How can a small protein grip a surface where nonpolar side chains sit beside clustered acids and exposed backbone? The site on endoribonuclease YbeY from Burkholderia ambifaria poses this problem, since polar groups that lose their water generally need new partners. All structures and binding effects described here are computed predictions, with no measurements behind them.

Target sequence: MTLHVGAEPAPREEEIAEMADEPRELEFDLSVQYGDEVTGDVRKACPKRKLIAEWIEPALFSSAQLTVRFVGEEEGRTLNDGYRHKDYPTNVLTFAYDPLPDGTVIGDLVLCCPVVEKEAQEQGKPLAAHYAHLLVHGALHAQGYDHETSEEDAAEMEALEVAILAKLGFPNPYQ

Starting minibinder, 72 residues: MSEEEKKLLIEMIDFLQSQPFSNKPDYIGENGKKAFTLEEKIELRELMREVVFKGNLEELKEKFEKFKEKVN

Folding the sequences together gives this model.
Amino acid sequence: MTLHVGAEPAPREEEIAEMADEPRELEFDLSVQYGDEVTGDVRKACPKRKLIAEWIEPALFSSAQLTVRFVGEEEGRTLNDGYRHKDYPTNVLTFAYDPLPDGTVIGDLVLCCPVVEKEAQEQGKPLAAHYAHLLVHGALHAQGYDHETSEEDAAEMEALEVAILAKLGFPNPYQ
Amino acid sequence: MSEEEKKLLIEMIDFLQSQPFSNKPDYIGENGKKAFTLEEKIELRELMREVVFKGNLEELKEKFEKFKEKVN
């Protein structure tokens, strides 16, 4: 069963030759990690690898090797301080590395669970919707989209996020 | 972005993702479809960007249909 949603999610044995929902030859390598502070109920509230993959795949326009790491407040603060020189944790950090020679995207997405949970509560949105948005956002960022280079680039990136999240059944996070 | 623009953008994203990804211009995926060339990926991404900024939706739908026929 694939997660390509649309008007035709019922391909069954009648589509054996039709290739039901047809595979993309995209090579997506996902690694999911949990930091030492992410335990108990916080860890249980994190999306699982299968769901993370379902949310990120519609945002991929190239083969990708991504690591998604969930962290707590101290690791999040340490990484944000070391990378952005800010002494506080942020919701998501994206490390976008040079792609492989064949164009495969390499990136790390680090999500600070307590910050994500606090923001979802403050915004009155389901935690899953907030995680989905941040994961799509990070996946686009890992592919070279940037919301800080120009208003046009920001508008393009936000439009893609809205379209991808709508495909996944999530509301527009920017309204 | 209007609902019609969002719908068109979603259709473009779906089409981009329905083709194999490869830097090899003649690669044929298991579904029998040729991989997008780099030039074709750039062309489609530019069309997607036009949906965000230009707003002439009927013209963009026509360009997209012609693009789909050209790459098939």
């Amino acid at each position: 069963m694939t997660l390509h949603v649309g008007a035709e999610p019922a391909p069954r044995e009648e589509e054996i030759a039709e290739m039901a929902d047809e595979p993309r030859e995209l090579e997506f390598d996902l690694s999911v990690q949990y930091g030492d502070e992410v335990t108990g109920d916080v860890r249980k509230a994190c999306p699982k690898r299968k769901l993370i993959a379902e949310w990120i795949e519609p945002a991929l326009f190239s083969s990708a090797q991504l690591t998604v790491r969930f962290v707590g407040e101290e690791e999040g603060r340490t990484l944000n301080d070391g990378y952005r020189h800010k002494d506080y944790p942020t919701n998501v950090l994206t490390f976008a590395y040079d792609p492989l020679p064949d164009g495969t995207v390499i990136g790390d997405l680090v999500l600070c669970c307590p910050v994500v949970e606090k923001e979802a509560q403050e915004q009155g949105k389901p935690l899953a919707a907030h995680y989905a948005h941040l994961l799509v956002h990070g996946a686009l960022h890992a592919q070279g989209y940037d919301h800080e280079t120009s208003e046009e680039d920001a508008a393009e990136m936000e439009a893609l996020e809205v379209a991808i999240l709508a495909k996944l059944g999530f509301p527009n996070p920017y309204q | 972005m209007s609902e019609e623009e969002k719908k068109l953008l979603i259709e473009m994203i779906d089409f981009l993702q329905s083709q194999p990804f490869s830097n090899k211009p003649d690669y044929i995926g298991e579904n029998g479809k040729k991989a997008f060339t780099l030039e074709e990926k750039i062309e489609l991404r530019e069309l997607m960007r036009e949906v965000v900024f230009k707003g002439n939706l009927e013209e963009l739908k026509e360009k997209f249909e012609k693009f789909k026929e050209k790459v098939n």

The binder's first helix lies against the target's Phe61, Ala159, Leu160 and Ala163. Its second helix faces the target's acidic Glu152, Asp153 and Glu156, and the connecting loop meets the target near Glu25.

Q: What does Gln17Lys/Lys41Thr/Arg45Ile do to the starting design?

A: It is predicted to impair binding and is dropped. The edits remove side chains that hydrogen-bond to the target: Gln17 to the Pro58 and Leu60 backbone, and Lys41 to Phe61 and Ser62. Arg45, which rests on target Tyr145, goes too. The variant cannot be placed reliably, so blaming these losses is an inference.

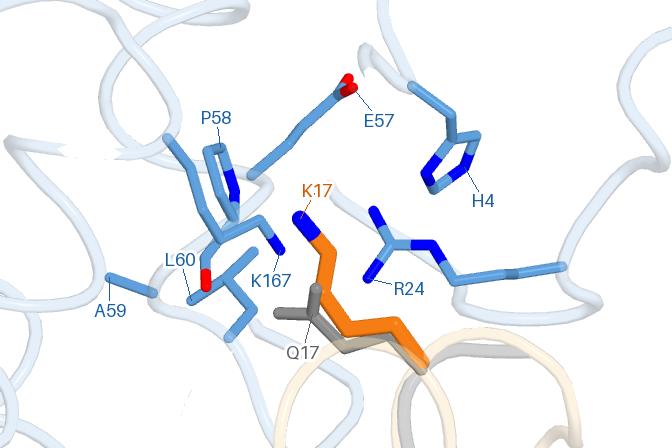
Gln17Lys laid onto the earlier pose near target Pro58 and Leu60, with the old side chain gray, the new one orange and target residues blue. Here and below, any dashes link polar atoms that lie close in one sampled model; only those that persist from model to model count as bonds in the text.

Q: How does the first helix take Leu9Phe/Leu16Phe?

A: The modelled interface improves, making this the working design. Phe9 adds target Leu160 to its contacts with Ala159 and Ala163, while Phe16 stays against target Phe61. The larger rings may bury more nonpolar surface, though their contributions cannot be separated.

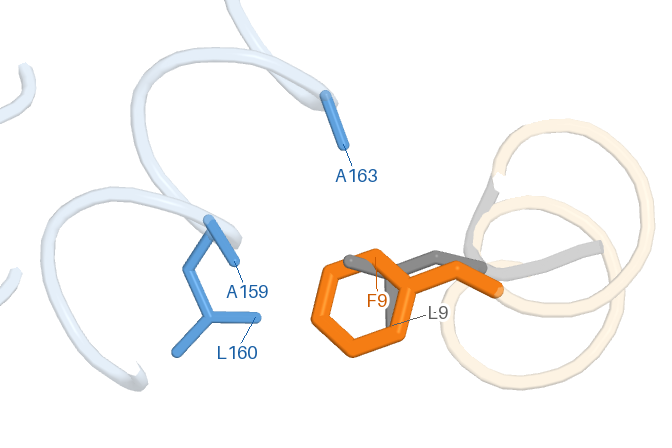
Leu9Phe beside target Ala159, Leu160 and Ala163.

Q: What comes of Phe21Tyr/Tyr27Ala/Phe53Leu?

A: A large predicted gain, and all three edits are kept. In the loop, Tyr21 hydrogen-bonds to the backbone of target Arg24 and Asp102, and the small Ala27 settles against target Pro23. On the second helix, Leu53 retains target Glu152 but leaves Ala155. A better-seated loop is a plausible cause.

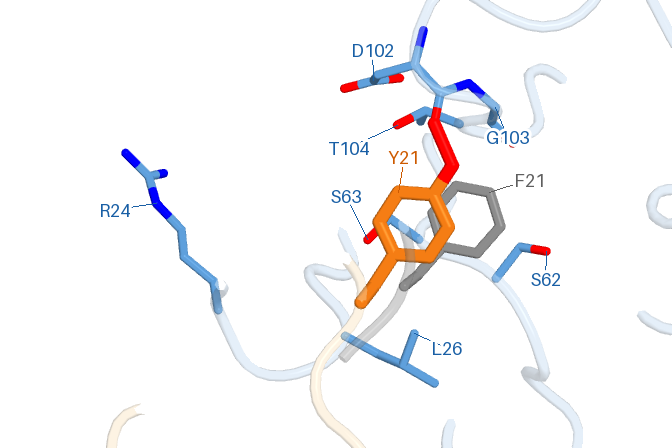
Phe21Tyr among target Arg24, Leu26 and Asp102.

Q: How does Phe16Met/Arg49Asn fare?

A: It comes out far behind in the prediction and is discarded. No dependable bound arrangement emerges. Methionine replaces the ring against target Phe61, and short, neutral asparagine cannot reproduce Arg49's salt bridges to target Asp153 and Glu156. Either loss could matter.

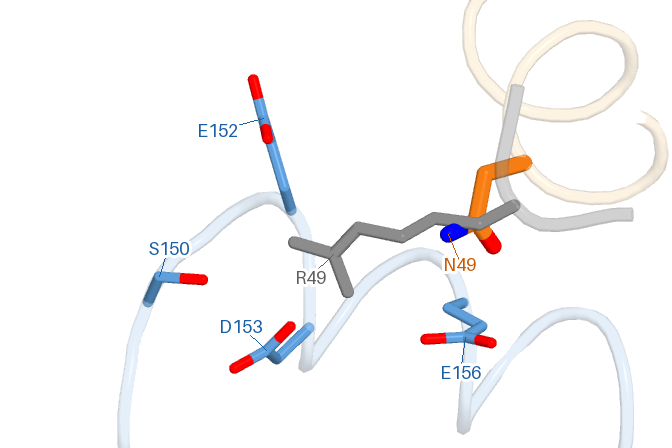
Arg49Asn facing target Glu152, Asp153 and Glu156.

Q: What about Lys6Leu/Thr37Ile, at two positions without lasting target contacts?

A: This variant is predicted to bind better and becomes the working design. Leu6 reaches target Ala163, and the binder's Ile10 now touches target Ala163 and Lys167. Ile37 remains unengaged in the loop. Extending the first helix's nonpolar face may outweigh the loss of Tyr21's bond to target Asp102.

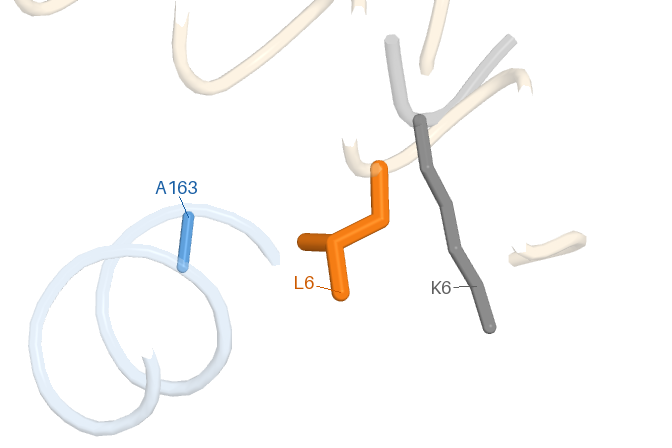
Lys6Leu next to target Ala163.

Q: What is the effect of Ile13Leu/Phe16Tyr?

A: Predicted binding is about level, so neither edit is adopted. Tyr16 keeps target Phe61 and adds a hydrogen bond to target Glu13, while Leu13 loses touch with target Leu160. These first-helix changes may offset each other.

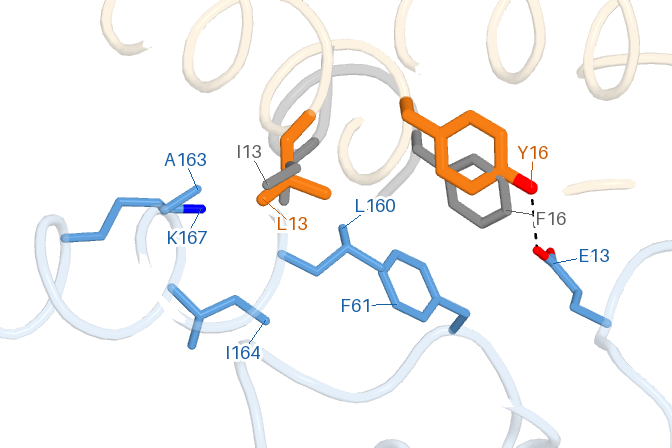
Ile13Leu/Phe16Tyr with target Glu13, Phe61 and Leu160.

Q: What happens with Gln19Arg/Lys41Arg?

A: The pair is predicted to improve binding and is carried forward. Its own contacts explain little: Arg19 has no stable partner, and Arg41 merely grazes target Met19. The binder's Pro20 and Tyr21 gain contact with target Arg24, so the effect may be indirect.

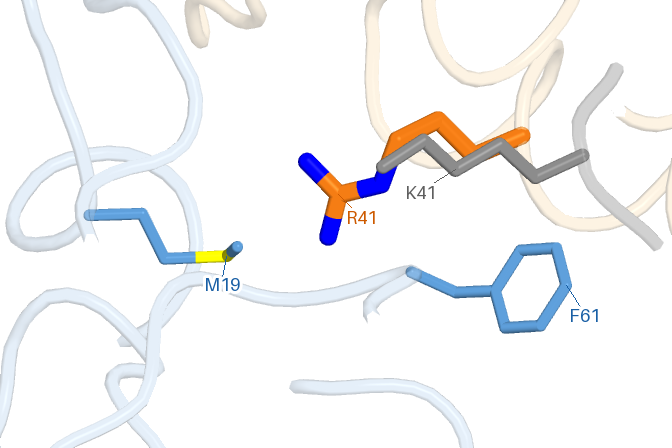
Lys41Arg near target Met19 and Phe61.

Q: Where does Asn23Asp/Val52Ile lead?

A: To a predicted loss, leaving the working design unchanged. The loop's Asn23 hydrogen-bonds with target Ala17, Ala20 and Asp21, whereas Asp23 only brushes Ala20. Aspartate lacks the amide's hydrogen-bond donor and may be repelled by target Asp21. Ile52 keeps valine's partners, which points tentatively to the loop edit.

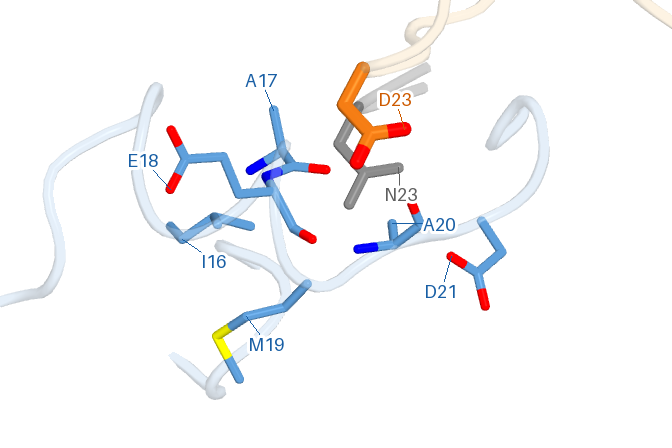
Asn23Asp alongside target Ala17, Ala20 and Asp21.

Q: How do the helices respond to Ile13Val/Arg41Phe?

A: The modelled interface deteriorates sharply, and the edits are set aside. The shorter Val13 holds target Phe61 but misses Leu160, Phe41 finds no lasting partner, and some loop contacts disappear. The Leu13 variant also loses Leu160 without an overall penalty, so that gap alone is an incomplete explanation.

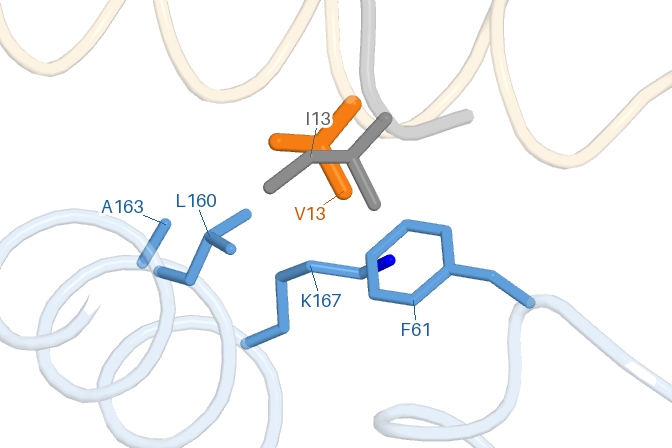
Ile13Val near target Phe61 and Leu160.

Q: What does Glu5Lys/Phe9Leu, which restores the original leucine, achieve?

A: It comes out ahead in the prediction and is kept. Leu9 covers target Ala159, Leu160 and Ala163 just as the ring does, so aromatic bulk seems unnecessary here. Lys5 makes no persistent contact, but its positive charge may suit this acidic target. The binder's Arg49 also gains a salt bridge to target Glu152.

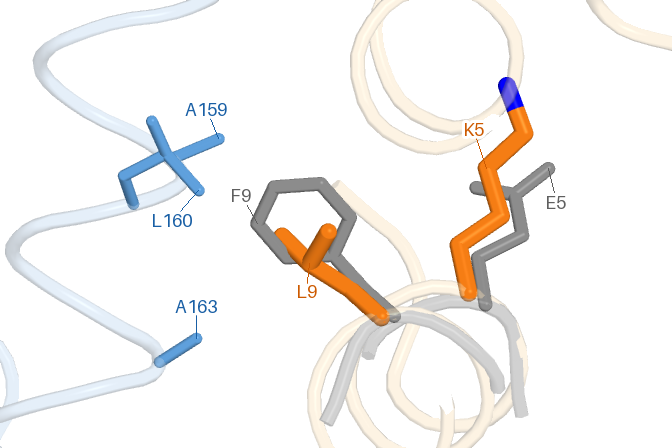
Glu5Lys/Phe9Leu with target Ala159, Leu160 and Ala163.

Q: How does the loop take Arg19His/Ser22Arg?

A: The variant is predicted to bind far worse and is rejected. Ser22's bond to the backbone of target Asp21 gives way to Arg22 contacts with target Arg24, Glu25 and Leu26, while His19 hardly engages. The binder shifts, and Gln17 loses its backbone partners, suggesting that the new loop contacts come at the first helix's expense.

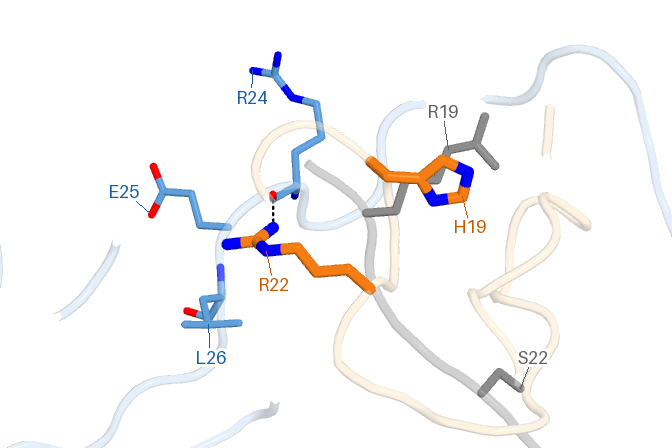
Arg19His/Ser22Arg near target Arg24, Glu25 and Leu26, with the old binder laid onto the new pose.

Q: What follows from Leu6Pro/Phe16Ala/Gln17Ser in the first helix?

A: A large predicted loss, so none is retained. Pro6 gives up most of leucine's contact with target Val162 and Ala163 and may distort the helix. Ala16 offers target Phe61 less surface, and Ser17 lacks glutamine's bonds to target Pro58 and Leu60. Any of these could contribute.

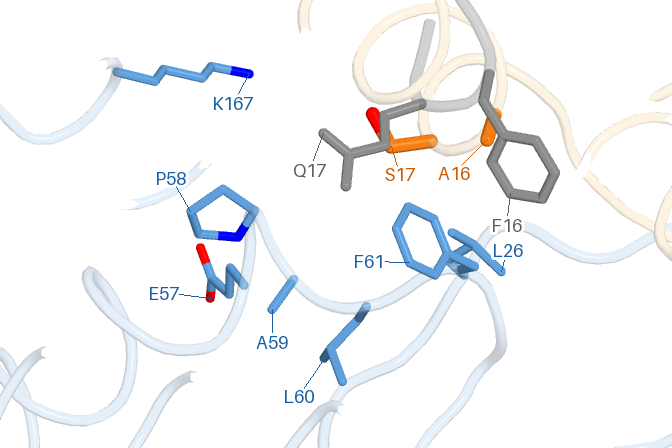
Phe16Ala/Gln17Ser beside target Pro58, Leu60 and Phe61.

Q: And Gln17Val/Arg49Trp?

A: These edits are predicted to impair binding severely and are not kept. The binder's placement becomes uncertain. Valine's side chain cannot hydrogen-bond to the target backbone, and tryptophan has no charge to pair with target Glu152, Asp153 and Glu156, so two polar anchors probably vanish together.

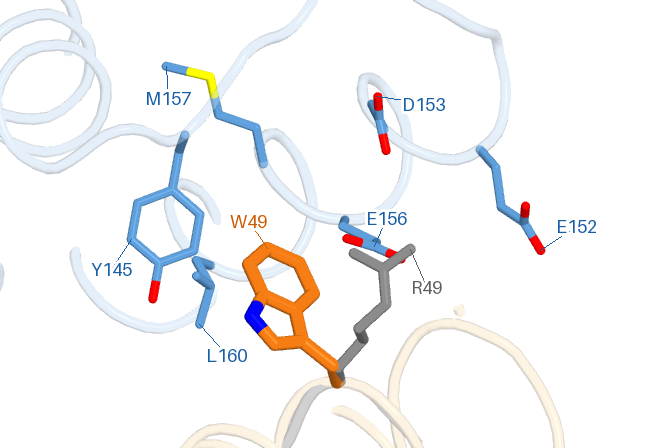
Arg49Trp opposite target Glu152, Asp153 and Glu156.

Q: What does Pro20Phe/Asn23Ile do in the loop?

A: It falls far behind in the prediction, and the working design stands. Phe20 touches target Leu26 instead of Pro23, Arg24 and Glu25, and Ile23 loses the bond to target Ile16's backbone. The binder moves, perhaps because proline's rigidity and asparagine's polarity help position the loop.

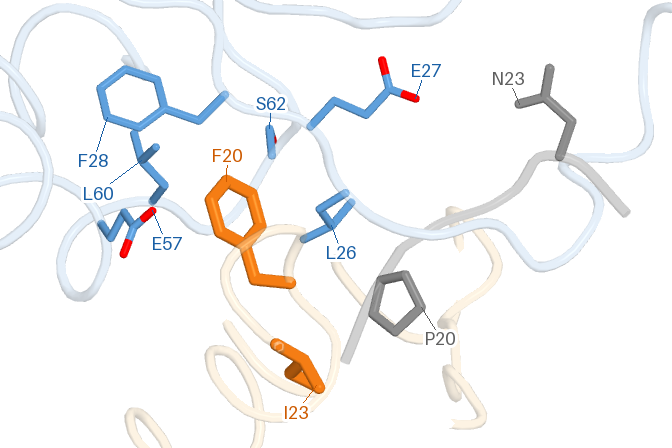
Pro20Phe/Asn23Ile near target Leu26 and Phe28, with the old binder laid onto the new pose.

Q: How does Lys24Ala/Ala27Ile compare?

A: The prediction is essentially unchanged, and the edits are left out. Ile27 meets target Pro23 as alanine does, while Ala24 gives up lysine's contact with target Asp21. These loop positions appear fairly tolerant.

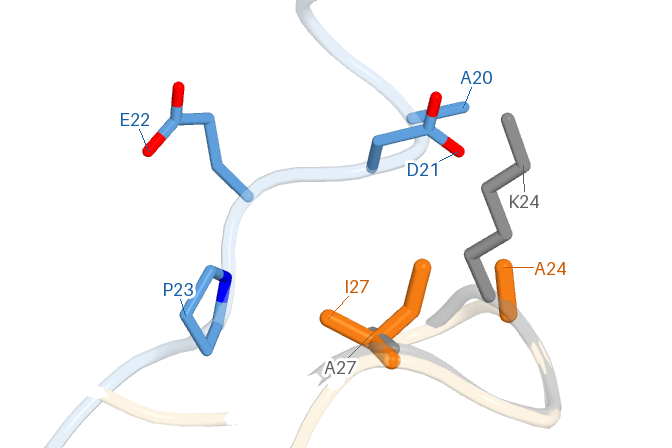
Lys24Ala/Ala27Ile by target Ala20, Asp21 and Pro23.

Q: Which design is best overall?

A: The working design reached with Glu5Lys/Phe9Leu, which is predicted to bind far better than the start. Its net edits are Glu5Lys/Lys6Leu/Leu16Phe/Gln19Arg/Phe21Tyr/Tyr27Ala/Thr37Ile/Lys41Arg/Phe53Leu.

Final sequence: MSEEKLKLLIEMIDFFQSRPYSNKPDAIGENGKKAFILEERIELRELMREVVLKGNLEELKEKFEKFKEKVN

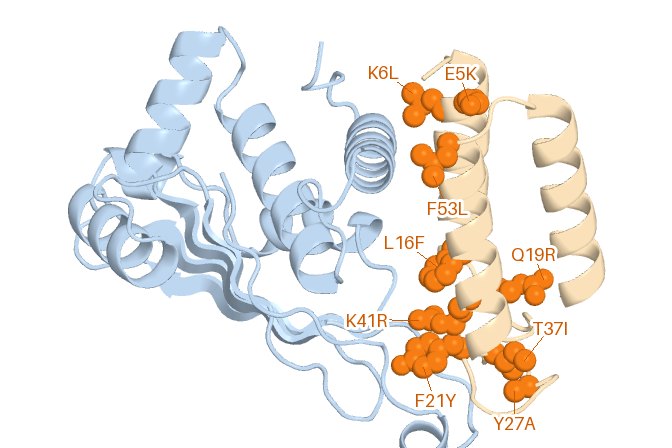
The final complex, with the target pale blue, the binder pale orange and side chains that differ from the start as orange spheres.

Q: What does this target want from a binder?

A: The predictions favor a nonpolar helical face flanked by polar anchors, although grouped edits leave individual roles inferred. The binder's Leu6, Leu9, Ile10, Ile13 and Val52 cover the target helix around Ala159 and Ala163, while an aromatic ring at binder position 16 meets target Phe61. Gln17 supplies an amide for the target's exposed backbone, and Arg49 a long, positive side chain for its acidic cluster. In the binder's loop, Pro20, Tyr21 and the small, polar Ser22 and Asn23 fit the target stretch from Ile16 to Leu26.

The predictions disfavor variants that replace Gln17 or Arg49, shrink the first helix's nonpolar side chains, put bulky residues at binder positions 20 or 22, or make position 23 acidic or nonpolar.